Researcher: The target is a DUF2769 domain-containing protein from Methanomicrobiales: MDKFEQFAQDLMQMPLAARIDALKAERAKCICMNCPTYTKCAENFDQGFFCFTGMSIICIDHEVECLCPKCPVPQDTGLKHTAFYCTRGNEKERRYDQSLAGKEK

The starting binder is a nanobody, numbered sequentially along its chain: QVQLQESGGGLVQAGGSLRLSCAASERDFYILYMGWYRQAPGKEREFVATINDGGNTLYADSVKGRFTISRDNAKNTVYLQMNSLKPEDTAVYYCAALVLVGYDLELYWGQGTQVTVSS

Modeller: All structures and binding changes here are computed predictions, not measurements.

Researcher: What does the binder change Asn56Gln do in the first trial?

Modeller: It gives a predicted loss against the starting design. Asn56, in CDR2, rests against the target's Phe45, while the glutamine variant cannot be placed with confidence. The amide group is retained, so the extra length may be the difficulty.

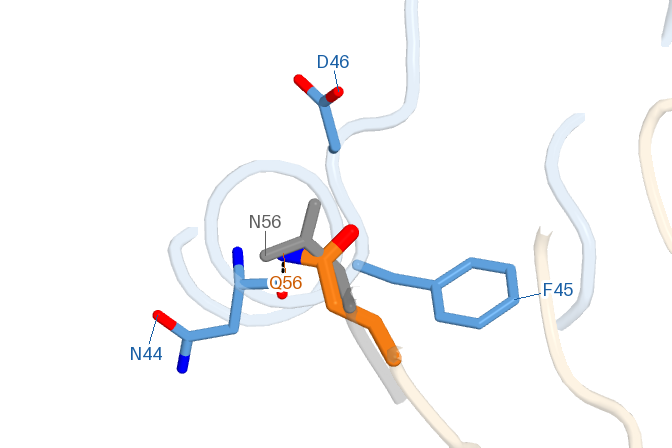
Asn56Gln, with the old side chain in gray, the new one in orange and target residues Asn44, Phe45 and Asp46 in blue. Each close-up shows one of several predicted models, with close polar atoms joined by dashes; the text follows the consensus of the predictions, so the two can differ.

Researcher: What about Tyr30Lys, in CDR1?

Modeller: The predicted effect is strongly negative. Tyr30 lies against the target's Ile20, and no reliable pose emerges with lysine. A broad ring probably covers that hydrophobic helix residue better than a flexible, charged chain can.

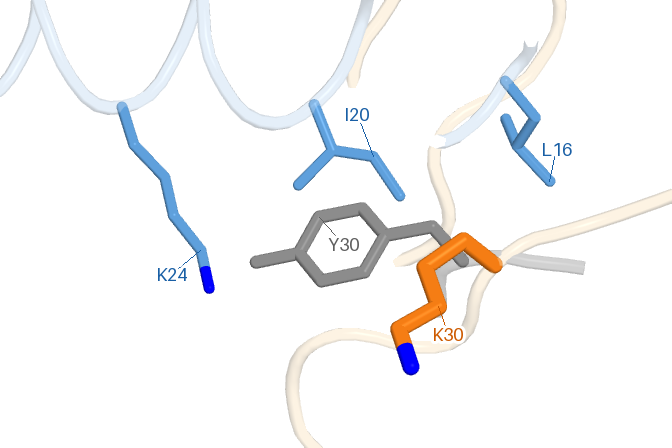
Tyr30Lys with target residues Leu16, Ile20 and Lys24.

Researcher: And Tyr33Val, in the same loop?

Modeller: That is a predicted loss. Tyr33 touches both Phe45 and Ile57 of the target. The variant's placement is uncertain, but valine is much shorter and lacks the flat ring that seems suited to spanning these nonpolar side chains.

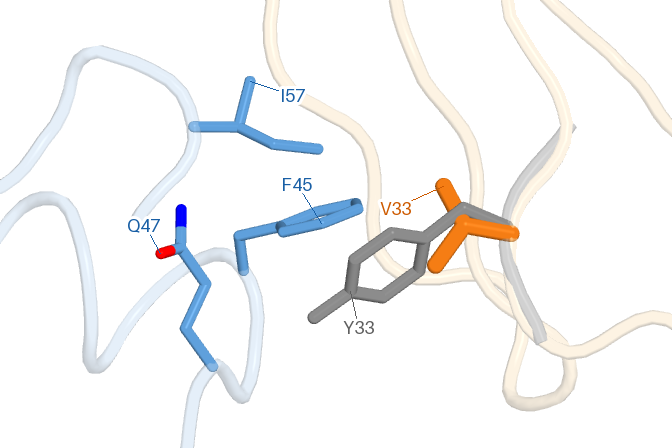
Tyr33Val, laid onto the earlier design's pose, with target residues Phe45, Gln47 and Ile57.

Researcher: How does Leu58Phe fare in CDR2?

Modeller: Its predicted effect is neutral, so the start remains the best design so far. The binder's Leu58 contacts the target's Phe45, Ile57, Ile58 and Cys59; phenylalanine keeps only Phe45 of these and adds the target's Asp46.

Elsewhere, the binder's Tyr37 and Phe47 pick up the target's Ile57 and Phe45 respectively, and its Asp53 forms a salt bridge with the target's Lys24. Meanwhile Phe45 loses its packing with the binder's Tyr33 and Thr50, and its backbone hydrogen bond with the binder's Asn52. These exchanges appear to cancel.

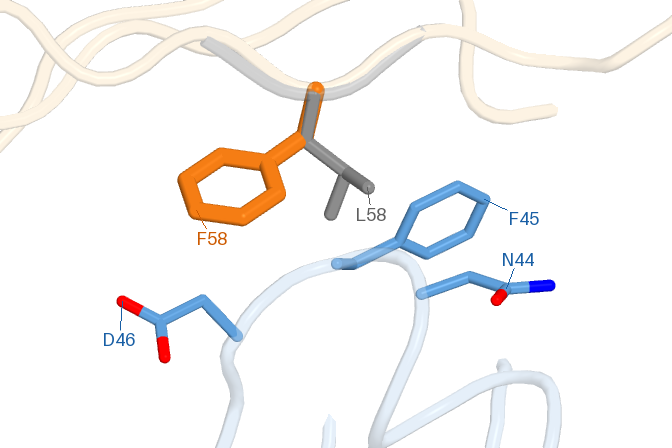
Leu58Phe, with the old binder laid onto the new pose, beside target residues Asn44, Phe45 and Asp46.

Researcher: What happens with Leu100Phe, in CDR3?

Modeller: A predicted loss follows. Leu100 meets Leu23 on a target helix, and the phenylalanine variant has no dependable pose. Both side chains are hydrophobic, which suggests that the larger, rigid ring is a poorer fit.

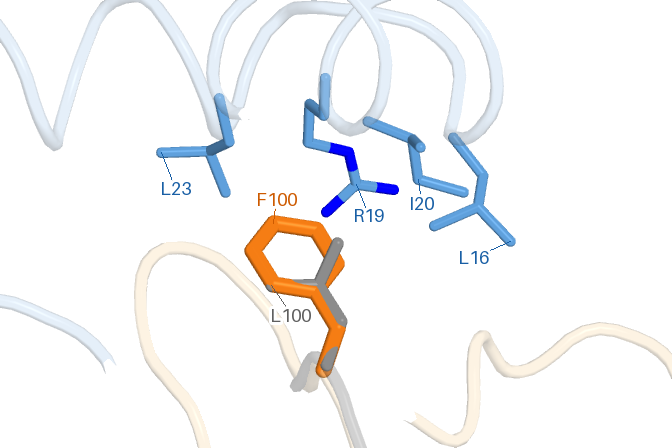
Leu100Phe with target residues Leu16, Arg19, Ile20 and Leu23.

Researcher: Back at binder position 56, what does Asn56Val do?

Modeller: Predicted binding is essentially unchanged, and asparagine stays. Valine still leans on the target's Phe45, although the binder's Asn52 loses both its packing and its hydrogen bond there. Taken with glutamine, this suggests that compactness matters more than polarity at position 56.

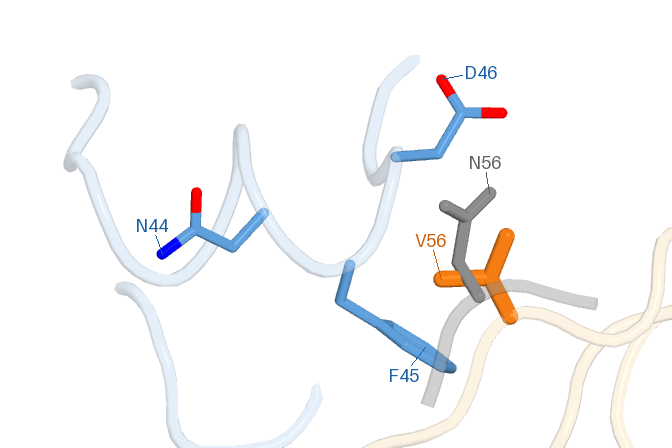
Asn56Val with target residues Asn44, Phe45 and Asp46.

Researcher: And Tyr59Pro, in CDR2?

Modeller: It brings a predicted gain and becomes the best design so far. Tyr59 only grazes the target's Ile58, and proline has no consistent target contact, but the binder's Leu32 now meets the target's Thr53. Proline restricts the backbone and might help position nearby residues, though the contacts do not establish that.

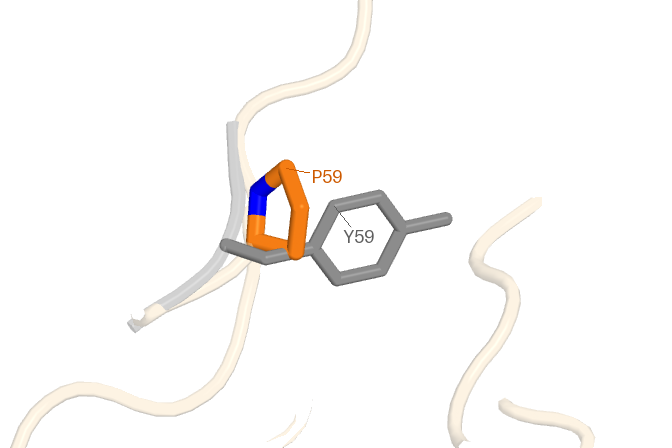
Tyr59Pro, with no target residue close enough to be drawn.

Researcher: With Pro59 carried forward, what does Leu58Met do?

Modeller: The predicted effect is negative. In this design the binder's Leu58 sits against the target's Phe45, Ile58 and Cys59, whereas methionine leaves the pose uncertain. Since phenylalanine was tolerated earlier, methionine's flexibility is a likelier cause than its size.

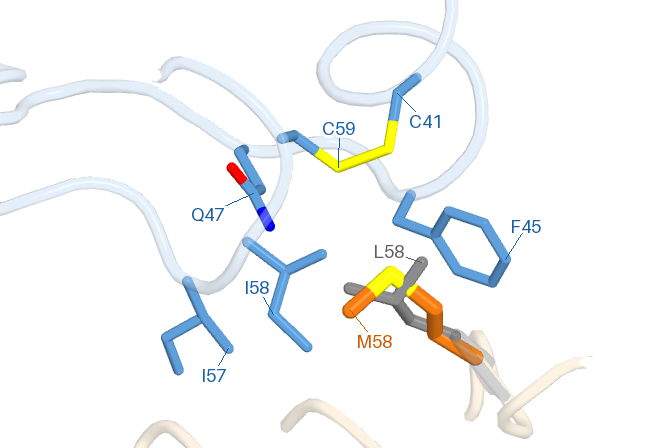
Leu58Met with target residues Cys41, Phe45, Gln47, Ile57, Ile58 and Cys59.

Researcher: How does the trial of Tyr103Leu, in CDR3, turn out?

Modeller: It produces a large predicted loss. Tyr103 nestles among the target's Phe4, Ala8, Leu11, Met12 and Lys92, all on helices. With leucine there is no trustworthy placement. It presumably lacks the reach and flat surface to cover this mostly nonpolar patch.

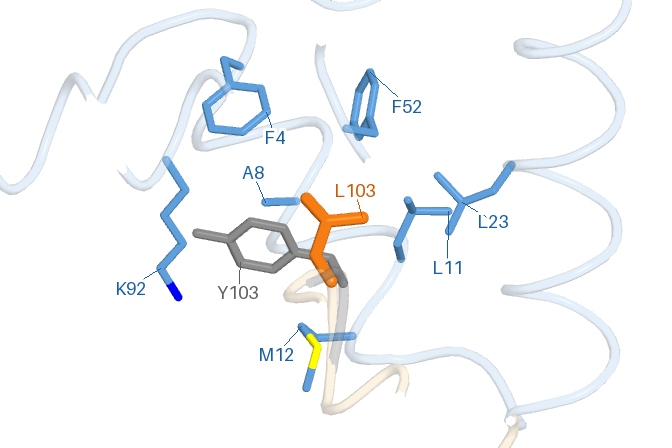
Tyr103Leu with target residues Phe4, Ala8, Leu11, Met12, Leu23, Phe52 and Lys92.

Researcher: What about Tyr33Ile?

Modeller: The predicted loss is large here too. Tyr33 still spans the target's Phe45 and Ile57, and the isoleucine variant cannot be positioned reliably. An extra carbon relative to valine apparently does not make up for the ring.

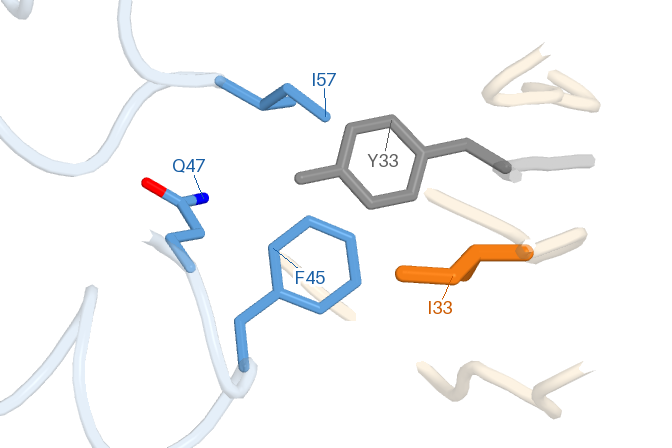
Tyr33Ile with target residues Phe45, Gln47 and Ile57.

Researcher: And Tyr33Leu?

Modeller: Its predicted effect is sharply negative, again with an uncertain pose. Valine, isoleucine and leucine all fall short, so hydrophobicity alone seems insufficient against the target's Phe45 and Ile57. Tyrosine's shape probably matters, although these changes do not separate the ring's role from the hydroxyl's.

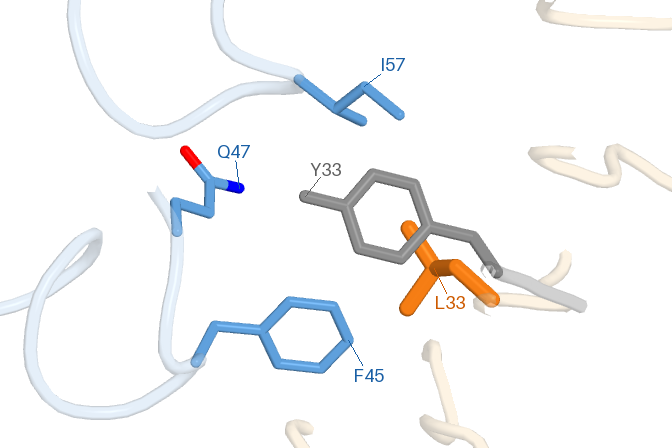
Tyr33Leu with target residues Phe45, Gln47 and Ile57.

Researcher: What comes of Leu107Arg, in CDR3?

Modeller: The predicted effect is positive, and Arg107 joins Pro59 in the best design so far. Leucine makes no lasting contact with the target, and arginine just brushes the target's Ile57. A charged side chain may suit the watery edge of the interface, but no salt bridge appears, and so light a touch explains little.

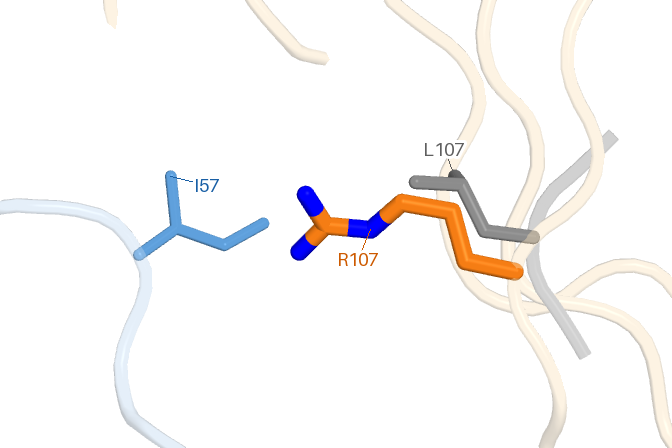
Leu107Arg with target residue Ile57.

Researcher: On that background, what does Ile51Tyr do in CDR2?

Modeller: It causes a large predicted loss. Either residue makes only glancing contact with the target's Phe45, but with tyrosine the neighbouring binder residue Thr50 loses its packing against the target's Ile57. The added bulk may disturb how CDR2 sits.

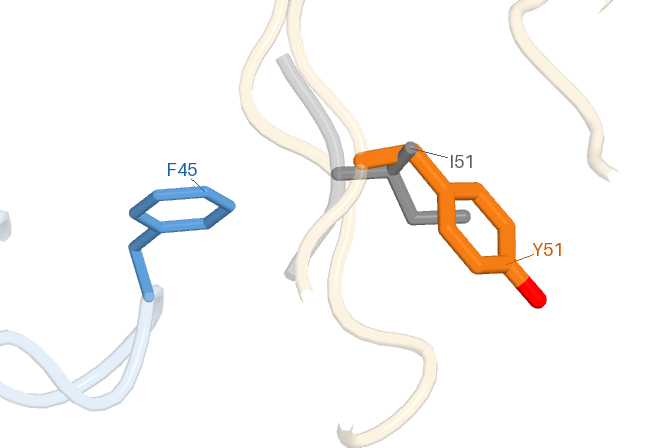
Ile51Tyr with target residue Phe45.

Researcher: What about the binder's Thr57Val, also in CDR2?

Modeller: There is no appreciable predicted change, so threonine is kept. Both residues skim the target's Phe45, and the binder's Thr50 again parts from the target's Ile57. Valine's similar size and branching may explain the tolerance. Losing the Thr50 contact is evidently not always costly, so it cannot by itself explain the previous trial.

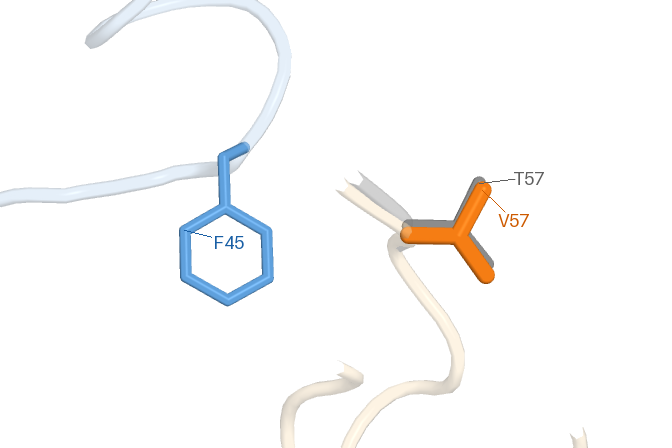
Thr57Val with target residue Phe45.

Researcher: And Thr57Glu?

Modeller: This one is a predicted loss. Glutamate also skims the target's Phe45, and the same Thr50 contact disappears, so the contacts do not distinguish it from valine. Its greater length or negative charge may be responsible.

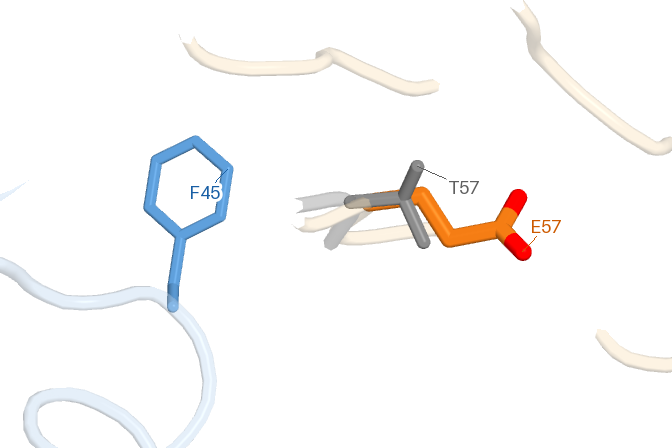
Thr57Glu with target residue Phe45.

Researcher: How does Val101Arg fare in CDR3?

Modeller: The predicted effect is strongly negative. Valine and arginine each make only marginal contact with the target's Arg19. Repulsion between positive charges is plausible, as is strain in the loop, but no shift in contacts accounts for the size of the loss.

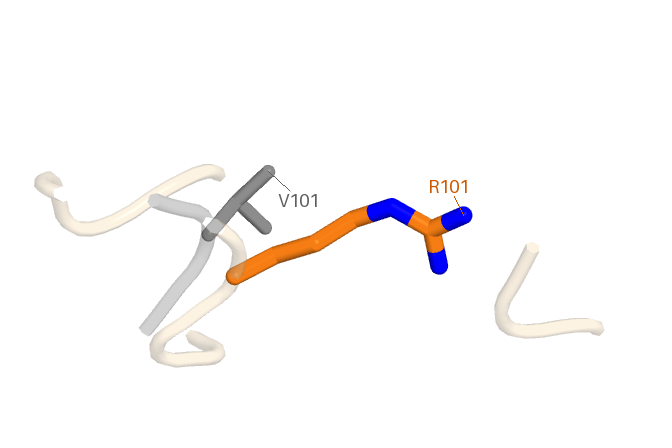
Val101Arg, with no target residue close enough to be drawn.

Researcher: What does Leu105Tyr do, further along that loop?

Modeller: It yields a predicted gain and is carried into the best design so far. Leu105 contacts the target's Thr53; tyrosine keeps that contact and reaches Phe52 in the same target loop. The binder's Leu100 also gains packing against the target's Ile20. An aromatic ring probably fits this stretch more fully than leucine does.

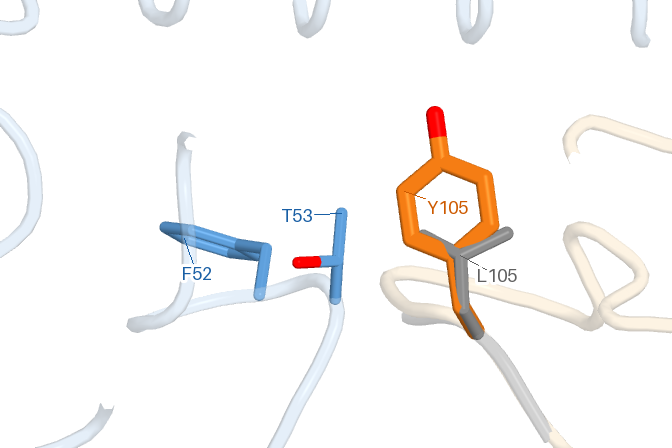
Leu105Tyr with target residues Phe52 and Thr53.

Researcher: And Tyr105Phe from there?

Modeller: The predicted effect is neutral, and tyrosine stays. Phenylalanine still lies against the target's Thr53, but packing with the target's Phe52 gives way to a hydrogen bond between their backbones, and its backbone also bonds to the target's Asn90. The binder's Leu58 picks up the target's Cys41, while Leu100 loses the target's Ile20. The hydroxyl therefore seems dispensable, with either ring finding a comparable arrangement.

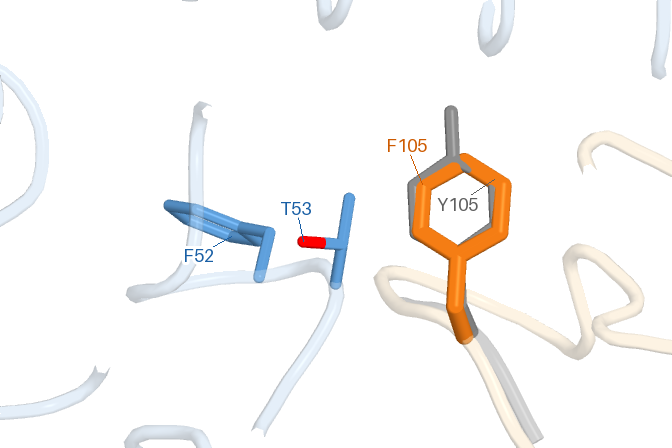
Tyr105Phe with target residues Phe52 and Thr53.

Researcher: Which design is best overall?

Modeller: The one combining Tyr59Pro, Leu105Tyr and Leu107Arg. It shows a large predicted gain over the start, with moderate confidence in its modelled interface.

Its sequence is: QVQLQESGGGLVQAGGSLRLSCAASERDFYILYMGWYRQAPGKEREFVATINDGGNTLPADSVKGRFTISRDNAKNTVYLQMNSLKPEDTAVYYCAALVLVGYDYERYWGQGTQVTVSS

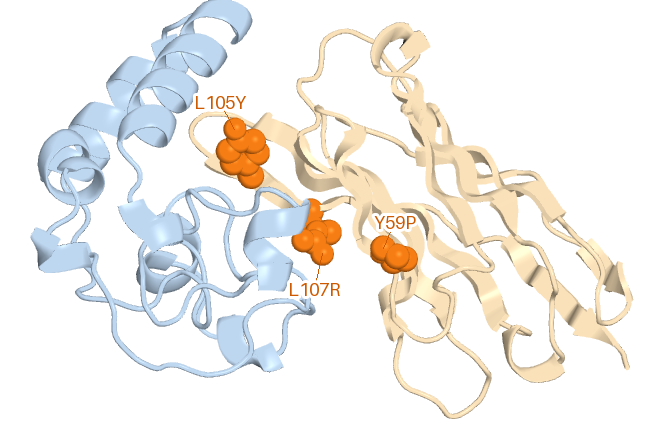
The whole final complex, with the target in pale blue, the binder in pale orange and the side chains changed by Tyr59Pro, Leu105Tyr and Leu107Arg as orange spheres.

Researcher: What does this target want from a binder?

Modeller: The predictions favor aromatic side chains on its nonpolar patches. The binder's Tyr30 covers the target's Ile20, Tyr33 spans the target's Phe45 and Ile57, and Tyr103 sits among the target's Phe4, Ala8, Leu11 and Met12. At binder position 105, tyrosine or phenylalanine suits the target's Phe52 and Thr53.

Around these, they favor leucine at binder position 100, leucine or phenylalanine at 58, and compact residues at 56 and 57. The binder's Pro59 and Arg107 are favored despite little direct contact. The final model also has salt bridges from the binder's Asp104 and Glu106 to the target's Lys92, a hydrogen bond from the binder's Gly102 backbone to the target's Arg19, and framework Phe47 against the target's Ile57 and Ile58, though no trial changes those binder residues.

On the binder, the predictions argue against aliphatic replacements for Tyr33 or Tyr103, lysine at 30, glutamine at 56, glutamate at 57, methionine at 58, arginine at 101, and bulky rings at 51 or 100.